The binder covers a mixed surface on TsaE, a bacterial protein involved in tRNA modification, where helices, loops and strand ends present both charged and hydrophobic side chains.

Target sequence: MKILSKSSDETVRLGEKLGESLRGGEIIALYGDLGGGKTQLTKGLAKGLRIKDNIISPTFVIRRDYRGSALNLLHYDFYRFEVPDQELIESLEEGINPDNVTVIEWAERVEKYLPRDTIKITFHYVSENEREIEVKGVSF

Starting antibody Fv: VH: EVQLVESGGGLVQPGGSLRLSCAASGFTDPIKSYHWVRQAPGKGLEWVASILPVDDDPSYADSVKGRFTISADTSKNTAYLQMNSLRAEDTAVYYCARTRAHALDYWGQGTLVTVSS VL: DIQMTQSPSSLSASVGDRVTITCRASQSVVFWVAWYQQKPGKAPKLLIYSASNLQSGVPSRFSGSRSGTDFTLTISSLQPEDFATYYCQQTLSDPWTFGQGTKVEIK

Predicted complex (target, then binder):
Amino acid sequence: MKILSKSSDETVRLGEKLGESLRGGEIIALYGDLGGGKTQLTKGLAKGLRIKDNIISPTFVIRRDYRGSALNLLHYDFYRFEVPDQELIESLEEGINPDNVTVIEWAERVEKYLPRDTIKITFHYVSENEREIEVKGVSF
Amino acid sequence: EVQLVESGGGLVQPGGSLRLSCAASGFTDPIKSYHWVRQAPGKGLEWVASILPVDDDPSYADSVKGRFTISADTSKNTAYLQMNSLRAEDTAVYYCARTRAHALDYWGQGTLVTVSS
Amino acid sequence: DIQMTQSPSSLSASVGDRVTITCRASQSVVFWVAWYQQKPGKAPKLLIYSASNLQSGVPSRFSGSRSGTDFTLTISSLQPEDFATYYCQQTLSDPWTFGQGTKVEIK
């Protein structure tokens, strides 16, 4: 499905609705240019999962973990990485289980490592405050 | 309580057609994808096709491309496999399965398809 | 297509034995390998997903591991109910290919 978002608040609300629909074990791959709303969607996602922590982009540390009451959020950002190493692959393997939701910013960098049933969200630039958000692999 | 029930199997001559159904019931989570896996008598498992219903996104093994069509009706929690131009090598038990955690975590009991003159 | 070469094709073991079944992928599948158990006349049952993760309700004597493109299913202490055929499957990319199967027989 395709959704026009006219503000960061709308992108956060979309993420919240998605987060409320998740059952655990999902991988959510985020695609699109810098400043496209990926971190805003992730903030919404955490809110929908009832995670109370502030979401901070993990660009420099690669992964941040957030504990929730029912589900945890594992947040990856591959903006600065070109070739995943063995440690990163082991991190993904460990984190993918029914207790966790895994969200990956800049998933283009790891596309070949992700299975077909990954939830895929692509951000397309429309204008300064508008993005077209394409969602595949889930209905909510 | 939780069930995937295959139906529509039977005896058919080469070149014939059959339509298999996979009816899902008792699942608390929406089924994100359906898979068909077949097993010829005395042989191993062979993946046949899958569909992600939310995207209407089918995929097929090369051995069935152009002859088989997978579809789903989410309002009925049912997947289908339309099998055309059937060959003797299509003889198998056909299982329906669903995906969770990127594996086939639940399977139906199977339905037998026999393609014979 | 990614080939999954499973070995051995069959084995015999006694109750209490450690059993190891291997599966080699023809190219990288990262860690996207599942293991299934199938008893005669029954549908397969998921044991292991993502190479090493135990499915809920599966006894802890079952474990999975990987080294590169080599994947291993281990039964640490074989029980009489483990008499079955075991299959590996890659779940990275279509088609989701299976190994040929390993029949485990109890002596």
């Amino acid at each position: 499905m395709k959704i026009l978002s006219k503000s960061s608040d709308e992108t956060v609300r979309l993420g919240e609705k998605l987060g409320e629909s998740l059952r655990g074990g999902e991988i959510i791959a985020l695609y699109g240019d810098l400043g496209g709303g990926k971190t805003q969607l992730t903030k919404g996602l955490a809110k929908g999962l009832r995670i109370k922590d502030n979401i901070i982009s993990p660009t420099f540390v690669i992964r941040r973990d957030y504990r929730g009451s029912a589900l945890n959020l594992l947040h990856y950002d591959f903006y600065r990485f070109e070739v995943p190493d063995q440690e990163l692959i082991e991190s993904l393997e460990e984190g993918i289980n029914p207790d966790n939701v895994t969200v990956i910013e800049w998933a283009e960098r790891v596309e070949k490592y992700l299975p077909r049933d990954t939830i895929k969200i692509t951000f397309h630039y429309v204008s300064e405050n508008e993005r077209e958000i394409e969602v595949k692999g889930v209905s909510f | 309580e939780v069930q995937l029930v295959e139906s529509g199997g039977g005896l058919v001559q080469p070149g014939g057609s059959l339509r298999l159904s996979c009816a899902a019931s008792g699942f608390t989570d929406p089924i994100k994808s359906y898979h068909w896996v077949r097993q010829a008598p005395g042989k191993g498992l062979e993946w046949v096709a899958s569909i992600l219903p939310v995207d209407d996104d089918p995929s097929y093994a090369d051995s069935v491309k152009g002859r088989f069509t997978i579809s789903a009706d989410t309002s009925k929690n049912t997947a289908y496999l339309q099998m055309n131009s059937l060959r003797a090598e299509d003889t198998a038990v056909y299982y329906c399965a669903r995906t969770r955690a990127h594996a086939l975590d639940y399977w139906g009991q199977g339905t037998l398809v026999t393609v014979s003159s | 297509d990614i080939q999954m070469t499973q070995s051995p094709s069959s084995l015999s073991a006694s109750v209490g034995d450690r059993v190891t079944i291997t599966c080699r992928a023809s190219q990288s599948v990262v860690f996207w390998v599942a293991w299934y158990q199938q008893k005669p006349g029954k549908a397969p049952k998921l044991l292991i997903y993502s190479a090493s993760n135990l499915q809920s309700g599966v006894p802890s004597r079952f474990s999975g591991s990987r080294s590169g493109t080599d994947f291993t299913l281990t039964i640490s202490s074989l029980q009489p109910e483990d008499f079955a055929t075991y299959y590996c499957q890659q779940t990275l990319s279509d088609p989701w290919t299976f190994g040929q199967g390993t029949k485990v027989e109890i002596k």

Every structure and binding change here is a computer prediction, with nothing measured at the bench. Each chain is numbered sequentially, without an antibody numbering scheme. Binder residues are marked heavy or light, and all others belong to the target. The starting design is the first lead.

Q: Light S93, in CDR-L3, has no steady target contact. True or false: light S93→E is predicted to weaken binding.

A: False; predicted binding barely shifts. The glutamate finds no partner either, which probably explains the tolerance. The current lead stays.

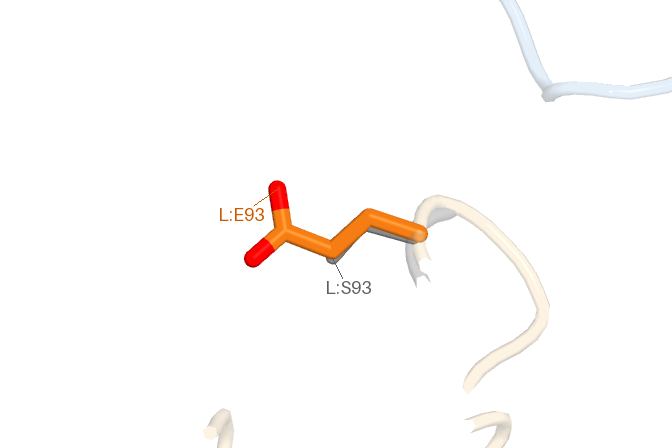
Light S93→E, with no target residue near enough to draw; close-ups show old side chains in gray, new ones in orange and target residues in blue. Throughout, dashed lines are the polar contacts of just the one model drawn; the text counts only contacts that most of the models share.

Q: Heavy D29 in CDR-H1 rests against R23 and forms a salt bridge with it, while light L92 in CDR-L3 packs against Y113. If heavy D29→Y and light L92→S were made, would predicted binding suffer?

A: Yes, it would, and the mutant is dropped. The tyrosine still touches R23 but cannot pair with its charge, and the small serine loses Y113. Either loss could be responsible.

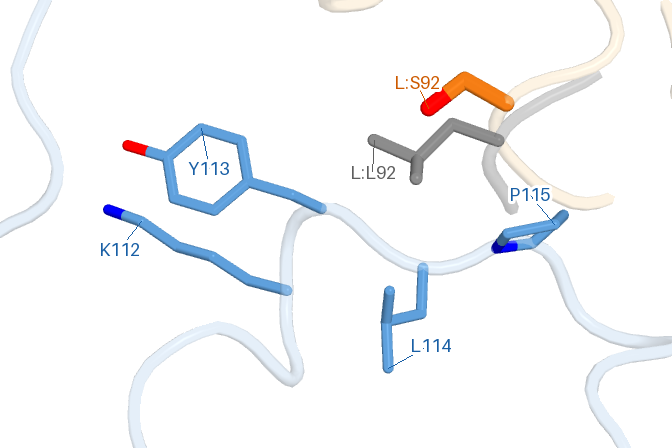
Light L92→S beside target K112, Y113, L114 and P115.

Q: Heavy S50 in CDR-H2 hydrogen-bonds to R116, and light L92 leans on Y113. Does heavy S50→N with light L92→I compromise modelled binding?

A: No, it matches the current lead, which stays. Asparagine keeps the bond to R116. Isoleucine trades the Y113 contact for a backbone-to-backbone hydrogen bond with R116, and light F31 loses I96. These changes may roughly cancel.

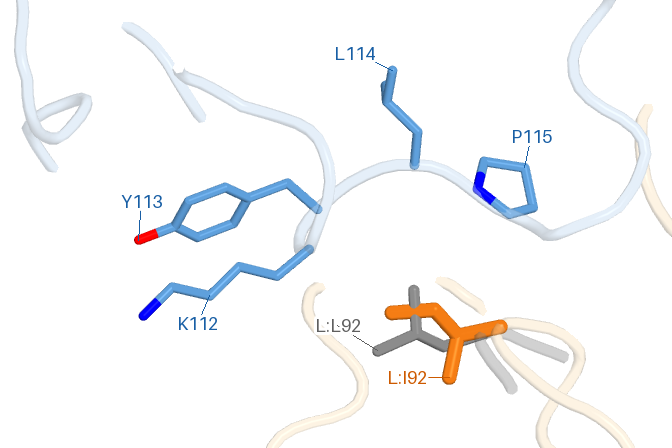
Light L92→I with target residues K112 through P115.

Q: What does heavy D29→Y with light L92→N, again replacing the partners of R23 and Y113, do to the computed strength of the complex?

A: It weakens it greatly, so neither swap is kept. The tyrosine touches and hydrogen-bonds to R23, without a salt bridge, while asparagine only grazes K112, P115 and R116. Since the serine mutant shared the heavy swap, asparagine seems the poorer fit at light 92.

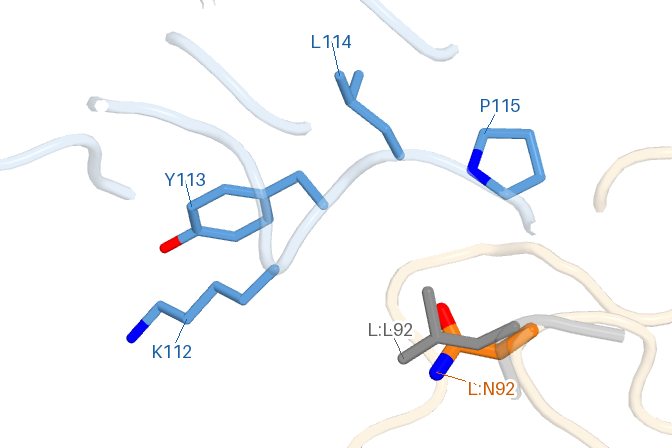
Light L92→N near target K112, Y113, L114 and P115.

Q: Heavy P30 in CDR-H1 has no stable contact. Heavy D55 in CDR-H2 lies against K136 and hydrogen-bonds to the G137 backbone. Would heavy P30→N with heavy D55→G be a predicted gain or loss?

A: Neither one, and the current lead stands. Glycine gives up both contacts, and the asparagine settles against R23 as heavy D29 stops packing there. The aspartate's contacts may matter little, or the asparagine may compensate.

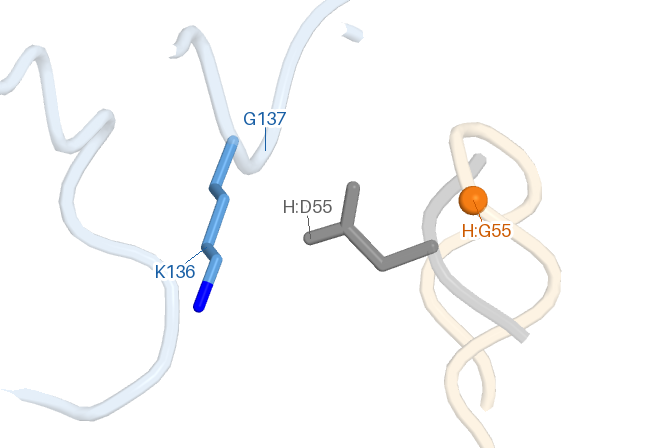
Heavy D55→G next to target K136 and G137.

Q: Heavy H102 in CDR-H3 sits against I27, P115 and D117, hydrogen-bonding to D117 and the G25 backbone. How does predicted affinity change with heavy H102→Y?

A: It rises, and this mutant becomes the current lead. Tyrosine keeps those three packing partners, adds T118 and hydrogen-bonds to the I27 backbone instead. Light L92 also reaches L114. The larger ring probably fills this partly hydrophobic site better.

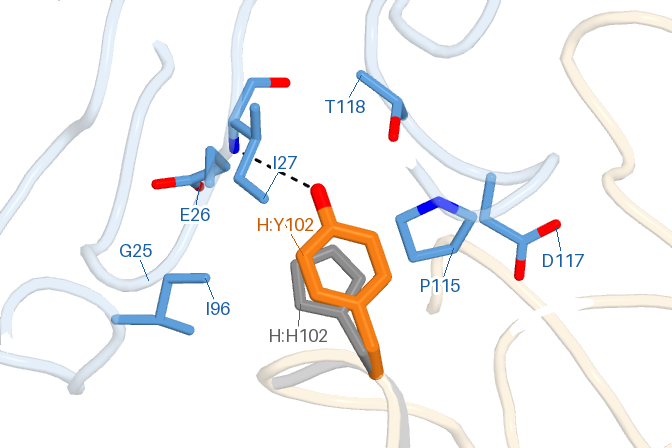
Heavy H102→Y among target G25, E26, I27, I96, P115, D117 and T118.

Q: Heavy L52 in CDR-H2 just brushes G137, and light N53 in CDR-L2 now hydrogen-bonds to the E93 backbone. True or false: heavy L52→I with light N53→K makes a weaker binder in the model.

A: False, it is predicted to be stronger, and both swaps carry forward. Isoleucine packs against D117, and lysine bonds to the backbones of E93 and E94, though light S52 loses its bond to E93. A long, positive side chain plausibly suits this acidic helix end, but either swap could be the helpful one.

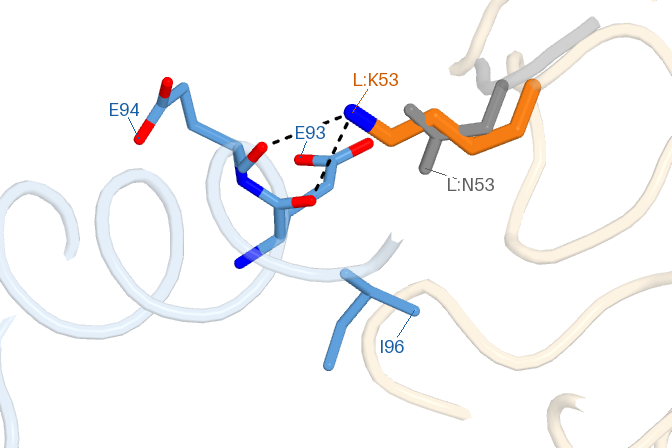
Light N53→K alongside target E93, E94 and I96.

Q: Heavy R100 in CDR-H3 hydrogen-bonds to the R23 backbone. Light F31 in CDR-L1 lies across I89, L92, E93 and I96. With heavy R100→I and light F31→W, would computed binding suffer?

A: Yes, severely, and both are discarded. Isoleucine cannot replace the arginine's bond, and tryptophan misses I96. Light V30 also loses I89, and light K53 its bond to E94. The bulkier ring may sit awkwardly on the helix, though the lost arginine could matter as much.

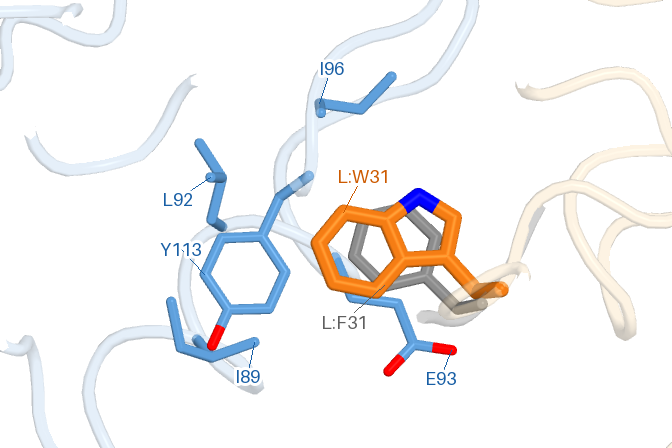
Light F31→W with target I89, L92, E93, I96 and Y113.

Q: Heavy A101 in CDR-H3 makes no lasting contact, while light D94 in CDR-L3 touches R116 and forms a salt bridge with it. Does heavy A101→L with light D94→Y compromise predicted binding?

A: No, it's an improvement, giving a new lead. Leucine reaches G25, N97 and P98, while tyrosine lies against R116 and hydrogen-bonds to D117. Heavy S59 and the light L92 backbone gain bonds to R116 as heavy S50 loses its own. Heavy R100 gains a bond to the G24 backbone, and heavy K32 and heavy I52 leave D117. The added packing and bonds may outweigh the lost salt bridge, but the credit cannot be divided between the swaps.

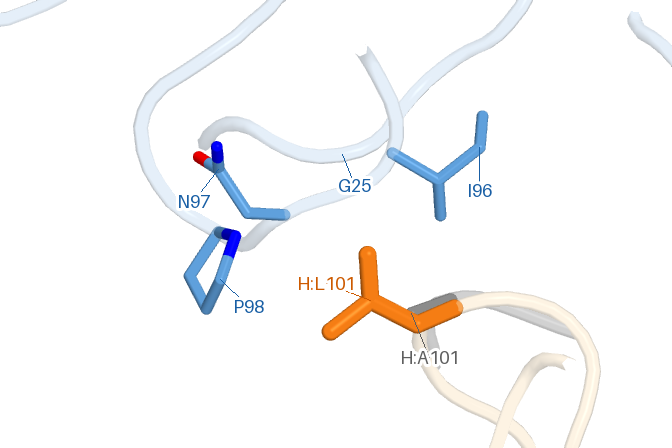
Heavy A101→L beside target G25, I96, N97 and P98.

Q: Heavy S59 in CDR-H2 hydrogen-bonds to R116, and light F31 spans I89, L92, E93 and I96. What does heavy S59→M with light F31→I do to the modelled complex?

A: It weakens it, so the current lead remains. Methionine hardly reaches R116, and isoleucine retains only E93. Light V30 again loses I89, and light K53 its bond to E94. Uncovering the helix's hydrophobic face is a likely cost, possibly compounded by the missing serine bond.

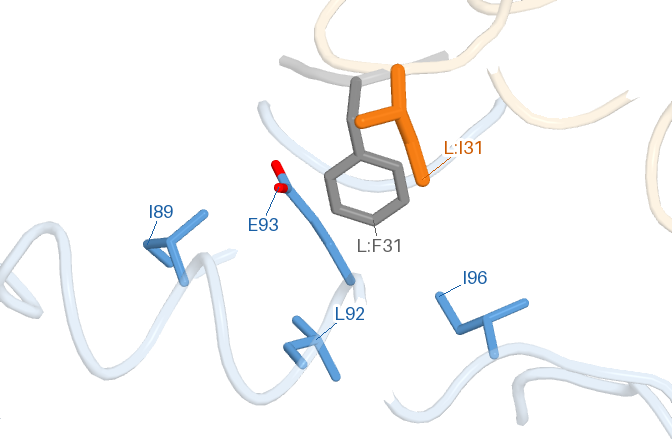
Light F31→I with target I89, L92, E93 and I96.

Q: Heavy D57 in CDR-H2 forms a salt bridge with R116. Would heavy D57→N be a gain or a loss for predicted binding?

A: Neither, and it is not adopted. The asparagine has no steady contact, and heavy S59 also lets go of R116, while light Y94 gains packing against D117. This salt bridge appears dispensable, perhaps because water competes for such charges.

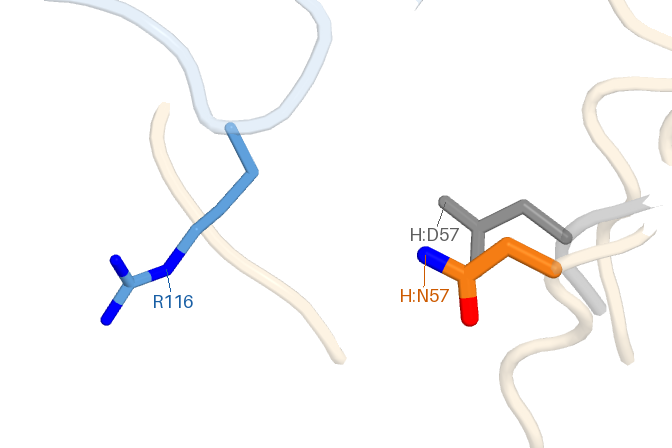
Heavy D57→N near target R116.

Q: Light W32 in CDR-L1 covers I27, I96 and P115 and hydrogen-bonds to the Y113 backbone. What happens to predicted affinity with light W32→I?

A: It falls sharply, and the tryptophan stays. Isoleucine touches only P115. Heavy Y102 and light K53 pick up I96, but heavy S59, heavy R100 and light V30 each lose a contact. Hydrophobicity alone seems insufficient here, as isoleucine lacks both the broad ring and its hydrogen-bonding NH.

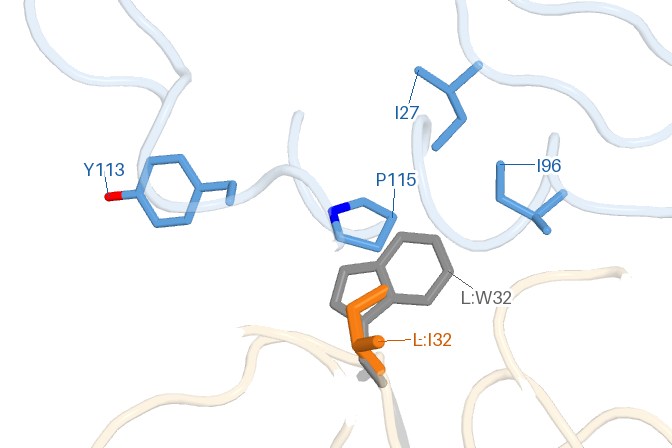
Light W32→I amid target I27, I96, Y113 and P115.

Q: Heavy Y102 packs against I27, P115 and D117 and bonds to the I27 backbone, while light S93 skims R116. True or false: heavy Y102→F with light S93→E weakens computed binding.

A: False; it barely moves, leaving the current lead in place. Phenylalanine keeps the packing without the hydrogen bond, and the glutamate again finds no partner. The ring seems to matter more than its hydroxyl.

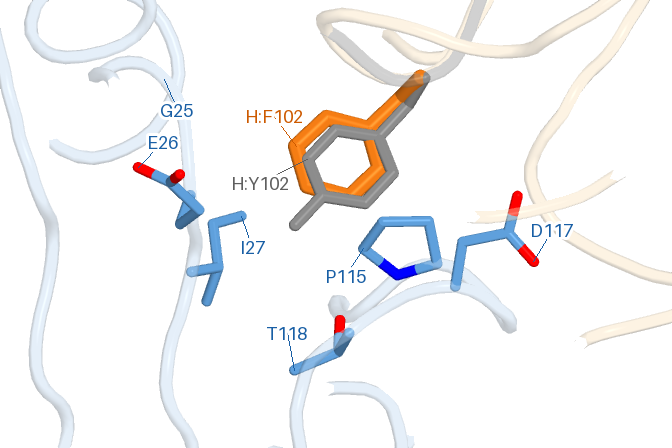
Heavy Y102→F among target G25, E26, I27, P115, D117 and T118.

Q: Light F31 covers I89, L92, E93 and I96, and light T91 in CDR-L3 lightly touches P115. If light F31→D and light T91→M were made, would predicted binding suffer?

A: Yes, badly, and neither is kept. The aspartate touches E93 and bonds to it through its backbone, but brings like charges together and abandons the hydrophobic residues. Methionine only grazes P115 and R116. Despite some new contacts nearby, light R66 loses its salt bridge to E93 and light Y94 its bond to D117. Repulsion and lost packing are plausible causes, though the methionine may contribute.

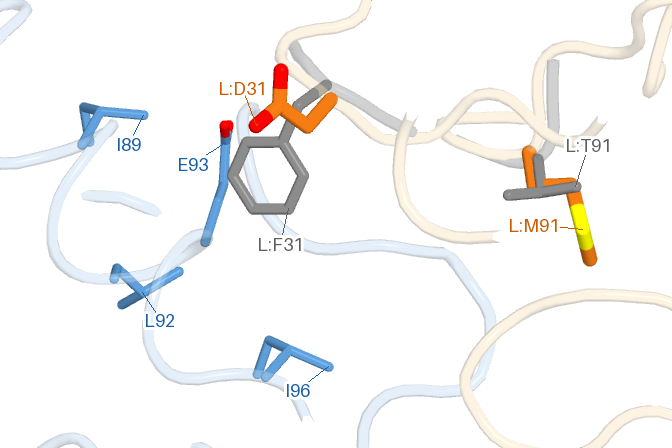
Light F31→D and light T91→M, with target I89, L92, E93 and I96.

The best design overall carries heavy L52→I, heavy A101→L, heavy H102→Y, light N53→K and light D94→Y. It is predicted to bind far better than the start, with a confidently modelled interface.

Final sequence: VH: EVQLVESGGGLVQPGGSLRLSCAASGFTDPIKSYHWVRQAPGKGLEWVASIIPVDDDPSYADSVKGRFTISADTSKNTAYLQMNSLRAEDTAVYYCARTRLYALDYWGQGTLVTVSS VL: DIQMTQSPSSLSASVGDRVTITCRASQSVVFWVAWYQQKPGKAPKLLIYSASKLQSGVPSRFSGSRSGTDFTLTISSLQPEDFATYYCQQTLSYPWTFGQGTKVEIK

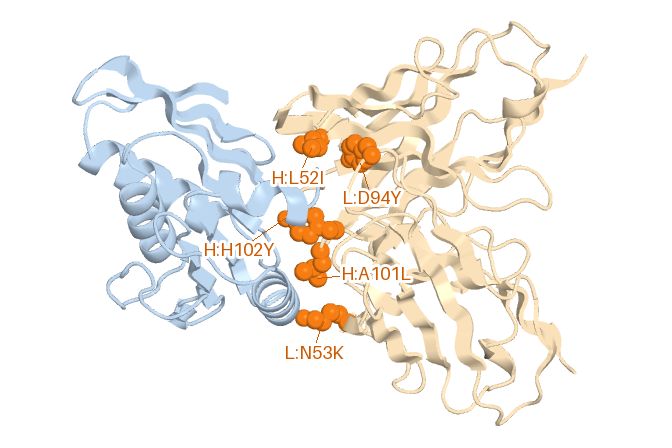
The final complex, with the target pale blue, the binder pale orange and side chains that differ from the start as orange spheres.

For this target, the predictions favor aromatic rings over the hydrophobic patch around I27, I96 and P115: tryptophan at light 32, and tyrosine or phenylalanine at heavy 102. They also favor phenylalanine at light 31 against the helix bearing I89 and L92, although its replacements always came with a second swap.

Around that core, the favored pairs are leucine at heavy 101 with tyrosine at light 94, and lysine at light 53 with isoleucine at heavy 52. Aspartate at heavy 29 and arginine at heavy 100, both facing R23, are worth retaining, as is leucine or isoleucine at light 92, though none was tested alone. Light 93 and heavy 57 look more forgiving.

The predictions argue against shrinking the rings at light 31 and 32, placing an acid beside the target's E93, or putting a small polar side chain at light 92.